# Reworking an antibody Fv against a RelE/StbE-family toxin

The target was a bacterial addiction module toxin of the RelE/StbE family. Many RelE-type toxins shut down translation by cutting messenger RNA on the ribosome. The binder was an antibody Fv, with its heavy chain variable domain (HC) paired to its light chain variable domain (LC). Structures, and whether a change raised, lowered or preserved binding, were all computed; nothing here was measured.

Target sequence: MPAKYLSTDKSVQKQLKKLPLHINEKVIKVLSVIQENPLSGVRLHGDLKNYYKFRVGDYRIIYKFDKTLSIVEILKVEHRQGVYR

Starting binder, HC then LC: VH: DVQLQESGPSLVKPSQTLSLTCSVTGDSIERNINSWIRKFPGNRLEYMGYVLYKRKIDYNPSLKSRISITRDTSKNQYYLDLNSVTTEDTATYYCANNVTVYWGQGTLVTVSA VL: DIVLTQSPATLSVTPGNSVSLSCRASQSIFGFIHWYQQKSHESPRLLIKYRKNKESGIPSRFSGSGSGTDFTLSINSVETEDFGMYFCQQAFVLPFTFGGGTKLEIK

The predicted pose of the binder on its target:
């Protein structure tokens, strides 16, 4: 069930622009996968039931999927170990 | 099947407000992103803005001082108001949902004295 | 604003041949690009969203590809019904700007 829309805010746009060039192509492909199948990510536990993560090399994409609106909200694109912000 | 239909005046005088209605059938405007796009003479398309149900309204910054997008969920309609129009606002106006997934048929609005 | 430059402005093709339509963004848009077809006297029709994801009902001869700034719409074995205008749109940063279009016409 493809998402109708992928949302980013200015913070996520900045995070995307800071990615190493060798990661850019991988992120582009992963965003297409998430758009086409929002449930393909790994669900986060606890009270984060609509939240997902998707690994991209040493980075991860954290997103939320609203099934009713069919909207994916990209929340973070960050280094998996959190060393660089 | 989702259908969108624009309605409103085809002729507006300069300095007046252009007001258009988008009537939606086949789905609720509450489940969609409700947007307006216009096409100028010469085939240039411009994204004007959108409303997301109970969450967010975002406008093209170049229009922000003049534009208002509103909606009436009981009628399943949403609206465009563009203030202080000039001849440069002459265009075919489209309503669209999910940013640009489904488009209405478009309505030509001419701004002329 | 992010500028999208489509080329060529006009592309003449004989039905049965394949074509590629180019869209170049003034900065990286991370695959947040959509492709539309607009035939005379019709509304635009979404073909492909988010770089490569084909909309329901779109023929298999259409495909999208590209990277952060350079994107391509490919039509394999053009049919007579494919002639018309093609627009790209970026959906990364407001305003969601459009390219100037490519007219696909019969040779």
């Amino acid at each position: 069930m493809p998402a109708k829309y992928l949302s980013t805010d200015k913070s996520v746009q900045k995070q995307l622009k800071k990615l190493p060039l060798h990661i850019n192509e991988k992120v582009i492909k992963v965003l297409s996968v998430i758009q086409e199948n929002p449930l393909s990510g790994v669900r986060l536990h606890g009270d984060l039931k609509n939240y997902y993560k998707f690994r991209v090399g040493d980075y991860r994409i954290i997103y939320k999927f609203d099934k009713t609106l069919s909207i994916v909200e990209i929340l973070k694109v960050e280094h998996r170990q959190g060393v660089y912000r | 099947d989702v259908q969108l239909q624009e309605s409103g005046p085809s002729l507006v005088k300069p300095s007046q407000t252009l007001s258009l209605t988008c009537s939606v059938t086949g789905d609720s405007i509450e489940r969609n992103i409700n947007s307006w796009i216009r096409k100028f003479p010469g085939n240039r398309l411009e994204y004007m803005g959108y409303v997301l149900y109970k969450r967010k309204i975002d406008y093209n910054p170049s229009l922000k001082s003049r534009i208002s997008i509103t909606r009436d969920t009981s009628k399943n309609q949403y609206y465009l108001d563009l203030n202080s129009v000039t001849t440069e606002d002459t265009a075919t106006y489209y309503c669209a949902n999910n940013v640009t997934v489904y488009w209405g048929q478009g309505t030509l609005v001419t701004v002329s004295a | 604003d992010i500028v999208l430059t489509q080329s060529p402005a006009t592309l003449s093709v004989t039905p049965g041949n394949s074509v590629s339509l180019s869209c170049r963004a003034s900065q990286s848009i991370f695959g947040f690009i959509h492709w539309y077809q607009q035939k005379s006297h019709e509304s635009p029709r979404l073909l492909i969203k988010y770089r490569k994801n084909k909309e329901s009902g779109i023929p298999s001869r259409f495909s999208g590809s590209g990277s952060g700034t350079d994107f391509t719409l490919s039509i394999n074995s053009v049919e007579t019904e494919d002639f018309g205008m093609y627009f790209c749109q970026q959906a990364f940063v407001l305003p969601f700007t459009f390219g100037g279009g490519t007219k696909l016409e019969i040779k």

Residues are numbered sequentially along each chain, not by an antibody scheme.

In the starting model, HC sat over one edge of the site. HC D27 formed a salt bridge with target K4, HC N32 hydrogen-bonded to the same lysine, and HC I33 and V99 packed against target Y5. HC R55 paired with target D66 and E73. LC covered the greasier part: F30 lay against target L16, K17 and N24, F32 against L6, T8 and L31, and F92 against Q13 and L16. LC Y50 and N53 added hydrogen bonds around target L6, S32 and Q35.

Each round tested replacements on the running best, which changed only when a variant was predicted to be better.

## Round 1: HC I33V with LC F32Y

HC I33V/LC F32Y in the binder was expected to lower affinity for the target by a wide margin, so the starting design stayed the running best. HC I33 had packed on target Y5 and I71, and LC F32 on target L6, T8 and L31. With both replacements in place, the model could not settle on a reliable placement, so the new contacts are unknown. A likely reason is that tyrosine brought a polar hydroxyl to a mostly nonpolar patch, but the valine may have contributed.

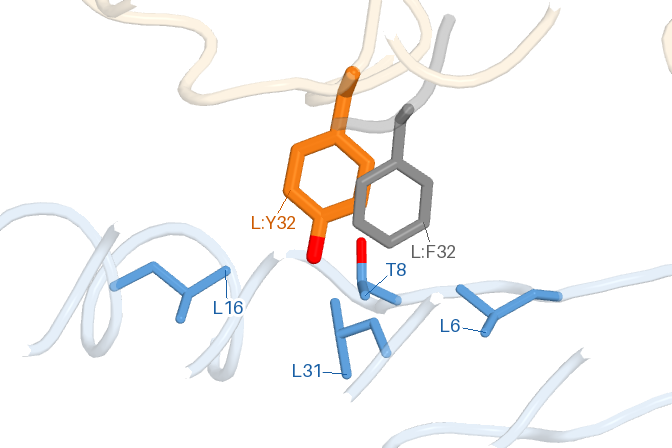
Close-up of LC F32Y, with the old side chain in gray, the new one in orange and target L6, T8, L16 and L31 in blue. These views use one predicted model apiece and draw its polar contacts as dashes; the description keeps to bonds found in a majority of the models.

## Round 2: HC R31N with LC F96S

HC R31N/LC F96S left the binder a much weaker binder, according to the prediction, and was not carried forward. Neither original residue did much at the interface: HC R31 grazed target K4, T68 and L69, and LC F96 made only slight contact with target Y5. The variant's placement was again unreliable. The contacts therefore don't explain the size of the drop, or say which replacement caused it.

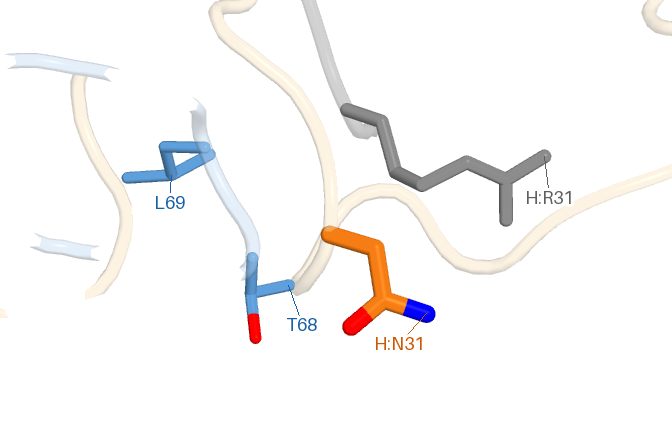
Close-up of HC R31N beside target T68 and L69.

## Round 3: LC R51M with LC N53K

Bottom line on LC R51M/N53K: much poorer predicted binding, and the running best was unchanged. LC R51 had packed on target I28, where methionine kept only a light touch. LC N53 had hydrogen-bonded to target Q35 and to the backbone of S32 while resting on E36; lysine replaced all this with a salt bridge to E36. Nearby, LC Y50 lost its backbone hydrogen bond to target S32. One new charge pair probably did not repay the lost polar network.

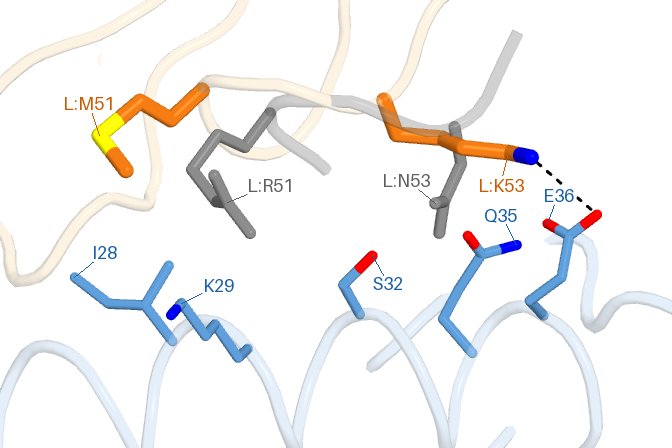
Close-up of LC R51M and N53K with target I28, K29, S32, Q35 and E36.

## Round 4: LC F30L with LC K52S

If this binder were edited by LC F30L/K52S, it was predicted to bind the target far less strongly, so the pair was dropped. LC F30 had covered target L16, K17 and N24; leucine reached only L16. LC K52 had packed on target S32, and serine made no steady contact. LC K49 gained a salt bridge with target E36, while HC R55 lost its own with E73. Leucine's smaller, non-aromatic side chain probably covered too little surface, though the serine could share the blame.

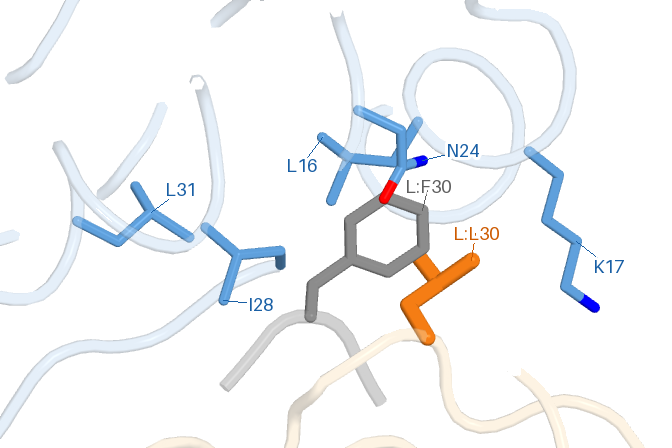
Close-up of LC F30L with target L16, K17, N24, I28 and L31.

## Round 5: HC L52F with LC F30L

If HC L52F/LC F30L were tested, it should come out far behind the running best, the modelling suggested, and the design stood as before. HC L52 had packed on target I71, and LC F30 on L16, K17 and N24. Neither new side chain could be placed reliably. The loss of aromatic bulk at LC position 30 is again a plausible cause, but the larger ring at HC position 52 cannot be cleared.

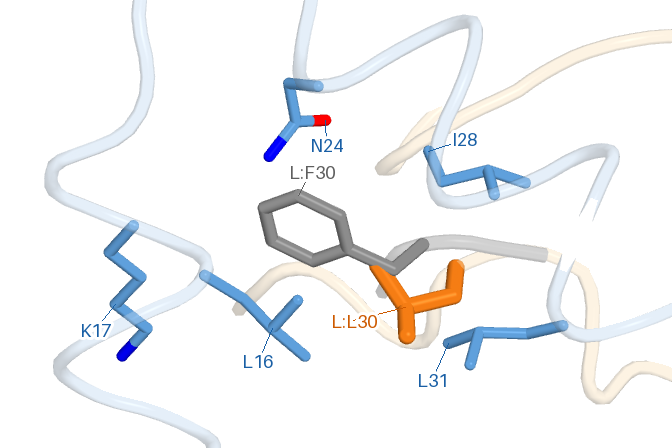
Close-up of LC F30L, here modelled alongside HC L52F, with target L16, K17, N24, I28 and L31.

## Round 6: HC Y50W with LC Y50N

Engineered into the running best, the HC Y50W/LC Y50N mutation was predicted to loosen binding to the target severely, and it went no further. HC Y50 had only brushed target Y5. LC Y50 had done much more, packing on target L6 and Q35 and hydrogen-bonding to the backbone of L6. The variant had no dependable placement. Asparagine is small and polar, so it probably could not replace the tyrosine's broad ring against L6.

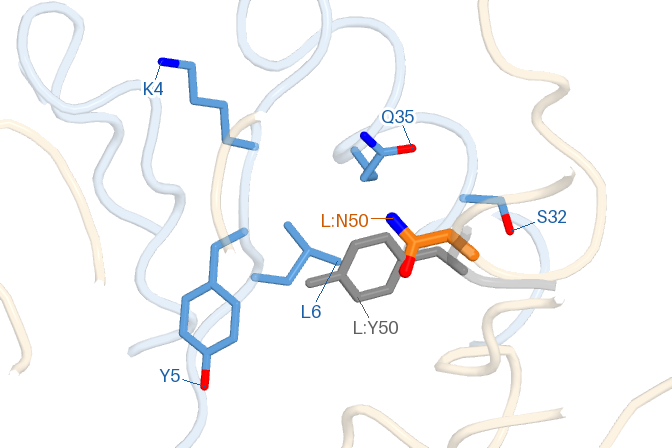
Close-up of LC Y50N, laid onto the earlier design's pose, with target K4, Y5, L6, S32 and Q35.

## Round 7: HC V99A

HC V99A in the binder was expected to raise affinity for the target, and it became the new running best. This was a single replacement, so the predicted effect belongs to it alone. HC V99 had packed on target Y5, whereas alanine only grazed K4. HC D27 and N32 also lost their polar contacts with target K4. In return, HC Y53 packed on target L69 and LC K52 formed a salt bridge with E36. The smaller side chain may have let the chains resettle, but the contacts alone do not clearly account for the gain.

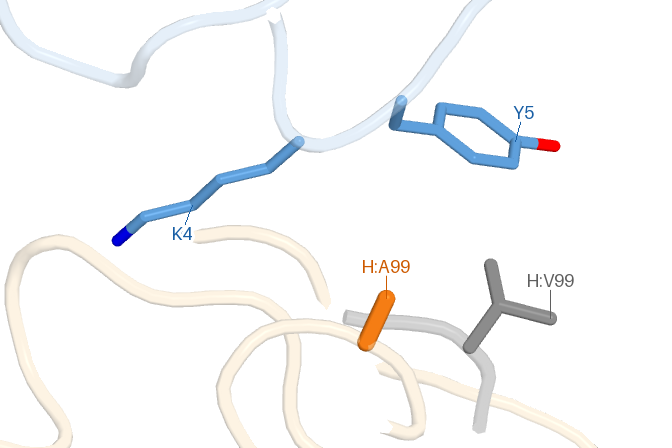
Close-up of HC V99A with target K4 and Y5.

## Round 8: HC I33T with LC K49L

HC I33T/LC K49L left the binder a far weaker binder by prediction, and HC V99A remained the running best. HC I33 had packed on target Y5 and I71; threonine just touched I71. LC K49 had lightly contacted target A3, K4 and Q35, and leucine packed on K4. The whole pose shifted: LC F30 lost target L16, LC F32 lost T8, and HC K64 came near K10, a like charge. Polar threonine probably suited the nonpolar contact at HC position 33 poorly, but the two replacements cannot be separated.

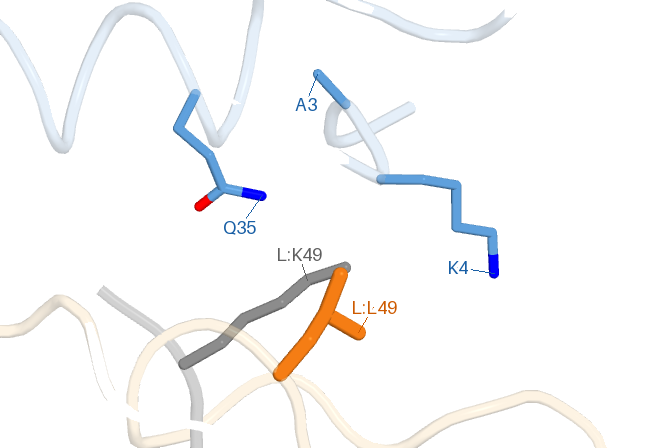
Close-up of LC K49L with target A3, K4 and Q35.

## Round 9: HC N98D with LC F30L

Bottom line on HC N98D/LC F30L: far poorer binding was predicted, and neither replacement was kept. HC N98 had packed on target K4; aspartate kept that contact and added a salt bridge. LC F30 had spanned target L16, K17 and N24, while leucine packed on L16 and I28. The attractive charge pair evidently did not rescue the variant, and the smaller side chain at LC position 30 is the likelier weakness.

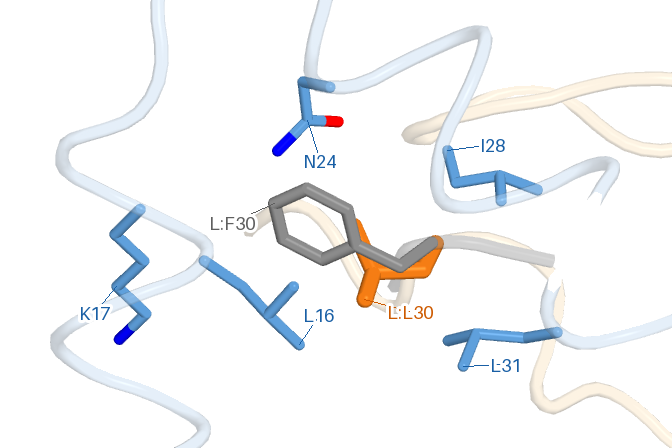
Close-up of LC F30L, here modelled alongside HC N98D, with target L16, K17, N24, I28 and L31.

## Round 10: HC R31N with LC R51F

If this binder were edited by HC R31N/LC R51F, it was predicted to bind the target more strongly, and the pair joined HC V99A in the running best. HC R31 had packed on target T68; asparagine packed on T68 and L69, and its backbone hydrogen-bonded to K4. LC R51 had packed on target I28, and phenylalanine extended that contact to K29 and S32. LC K52 lost its salt bridge with target E36. The broader nonpolar surface at LC position 51 probably helped, though the share of each replacement is unknown.

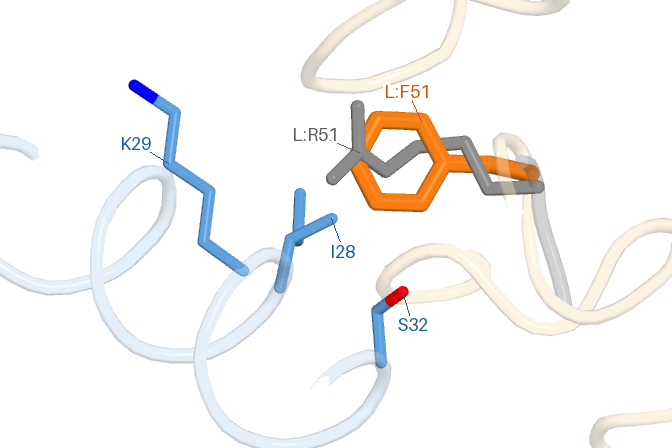
Close-up of LC R51F with target I28, K29 and S32.

## Round 11: HC N32K with LC V93S

If HC N32K/LC V93S were tested, it should come out behind the running best, by prediction, so the design was left alone. HC N32 had only grazed target K4, and lysine only grazed L69. LC V93 had packed on target Q13, where serine kept a faint contact. LC F30 picked up target N24, without enough benefit to compensate. Serine's smaller side chain probably gave up useful packing, but the added charge on HC may also have hurt.

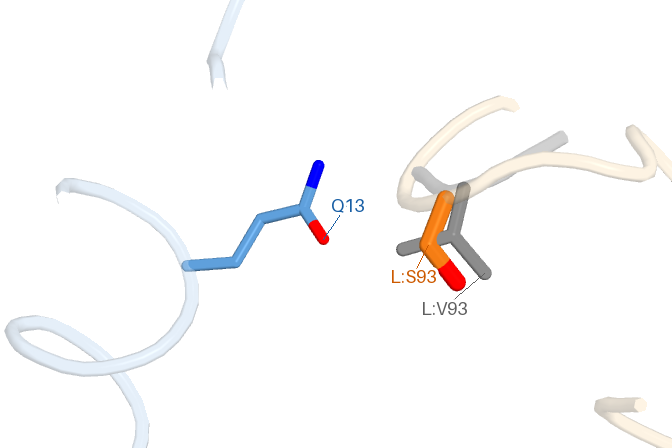
Close-up of LC V93S with target Q13.

## Round 12: LC F30L with LC V93S

Engineered into the running best, the LC F30L/V93S mutation was predicted to loosen binding to the target greatly, and it was set aside. LC F30 had packed on target L16 and K17, and leucine on L16 and I28. LC V93 again went from packing on target Q13 to grazing it as serine. HC N31 also lost T68. Two neighboring contact points had shrunk together, which probably explains much of the fall.

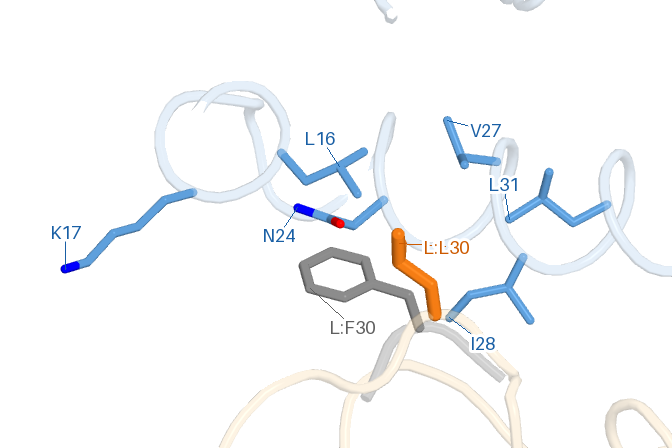
Close-up of LC F30L with target L16, K17, N24, V27, I28 and L31.

## Round 13: LC F32L with LC Y50I

LC F32L/Y50I in the binder was expected to leave affinity for the target about the same, and the running best was retained. LC F32 had packed on target L6, T8 and L31; leucine kept only L31. LC Y50 had packed on target L6 and Q35 and hydrogen-bonded to the backbone of L6; isoleucine packed on S32 and Q35. LC F30 gained target N24 and V27, and LC K49 hydrogen-bonded to the backbone of K4. Both new side chains stayed nonpolar, and these gains plausibly offset the losses.

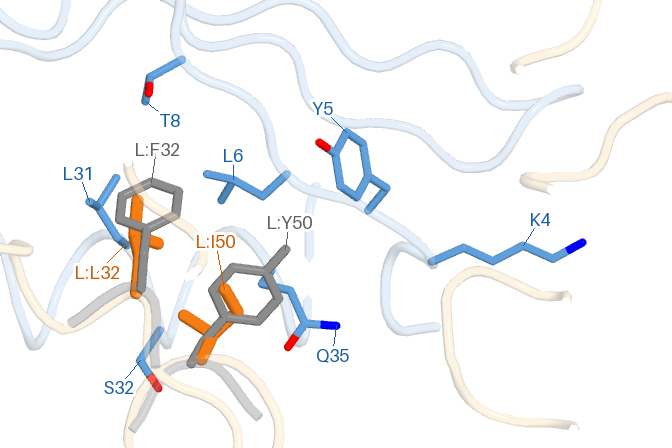
Close-up of LC F32L and Y50I with target K4, Y5, L6, T8, L31, S32 and Q35.

## Round 14: LC F30W with LC G31L

LC F30W/G31L left the binder a stronger binder, according to the prediction, and became the new running best. LC F30 had packed on target L16 and K17; tryptophan covered L16, N24, V27 and I28. LC G31 had barely met target I28, whereas leucine packed on L6, L31 and S32. Some contacts were given up, including LC F32 with target L31. A larger aromatic ring and a new nonpolar side chain probably covered the greasy surface better, but their contributions were not separated.

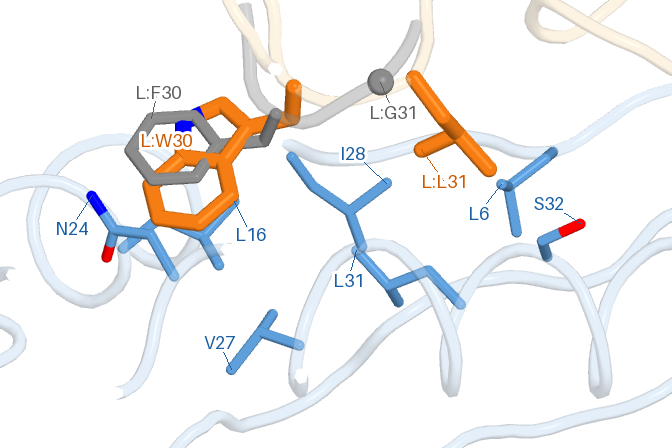
Close-up of LC F30W and G31L with target L6, L16, N24, V27, I28, L31 and S32.

## Round 15: LC Q27R with LC F92S

Bottom line on LC Q27R/F92S: much poorer predicted binding, so the running best stood. LC Q27 made no steady target contact before or after the change. LC F92 had packed on target Q13 and L16, with its backbone hydrogen-bonded to Q13; serine left only a backbone hydrogen bond to T8. Losing the aromatic packing is the likely cause.

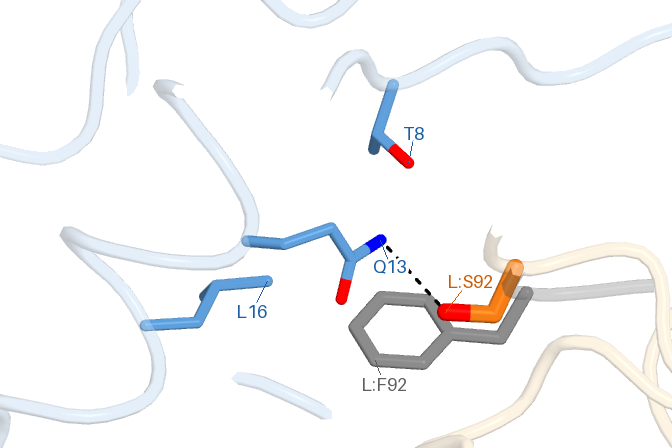
Close-up of LC F92S with target T8, Q13 and L16.

## The final design

The overall best was the design from Round 14, carrying HC R31N/V99A and LC F30W/G31L/R51F. It was predicted to bind far better than the start, with a confidently modelled interface.

Final binder, HC then LC: VH: DVQLQESGPSLVKPSQTLSLTCSVTGDSIENNINSWIRKFPGNRLEYMGYVLYKRKIDYNPSLKSRISITRDTSKNQYYLDLNSVTTEDTATYYCANNATVYWGQGTLVTVSA VL: DIVLTQSPATLSVTPGNSVSLSCRASQSIWLFIHWYQQKSHESPRLLIKYFKNKESGIPSRFSGSGSGTDFTLSINSVETEDFGMYFCQQAFVLPFTFGGGTKLEIK

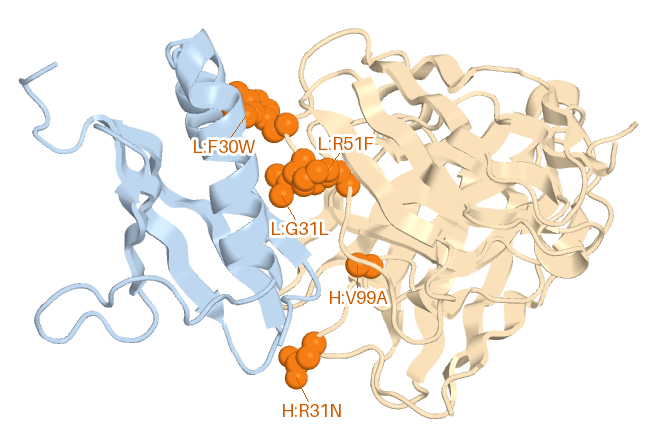
The whole final complex, with the target in pale blue, the binder in pale orange and the side chains that differ from the start as orange spheres.

## What this target wants from a binder

The predictions favor a light chain that lays broad, nonpolar side chains across target L6, L16, V27, I28 and L31. LC position 30 is the clearest case: leucine there fell far behind with every partner tried, while tryptophan, paired with LC G31L, came out ahead. A large aromatic is the best-supported choice. Leucine at LC position 31 and phenylalanine at 51 look favorable, each with the caveat that it arrived with another change.

LC positions 32 and 50 should stay largely nonpolar. Leucine and isoleucine together held level there, while variants containing tyrosine at 32 or asparagine at 50 fell far behind. At the Q13 end, the predictions favor keeping LC F92 and V93, since every variant with serine at either position lost ground.

Polar groups belong at the rim. LC N53 serves target Q35, and LC K52 can pair with E36. Replacing N53 with lysine, alongside R51M, was unfavorable despite a new salt bridge.

On HC, small alanine at position 99 is the one gain isolated to a single replacement. Isoleucine at 33 is worth keeping against target Y5, as both variants that changed it fared badly, though never alone. Asparagine at 31 depended on its company: poor with LC F96S, good with LC R51F.

What to avoid, then, is shrinking or adding polarity to the light chain's nonpolar contacts, or counting on one new salt bridge to pay for lost packing.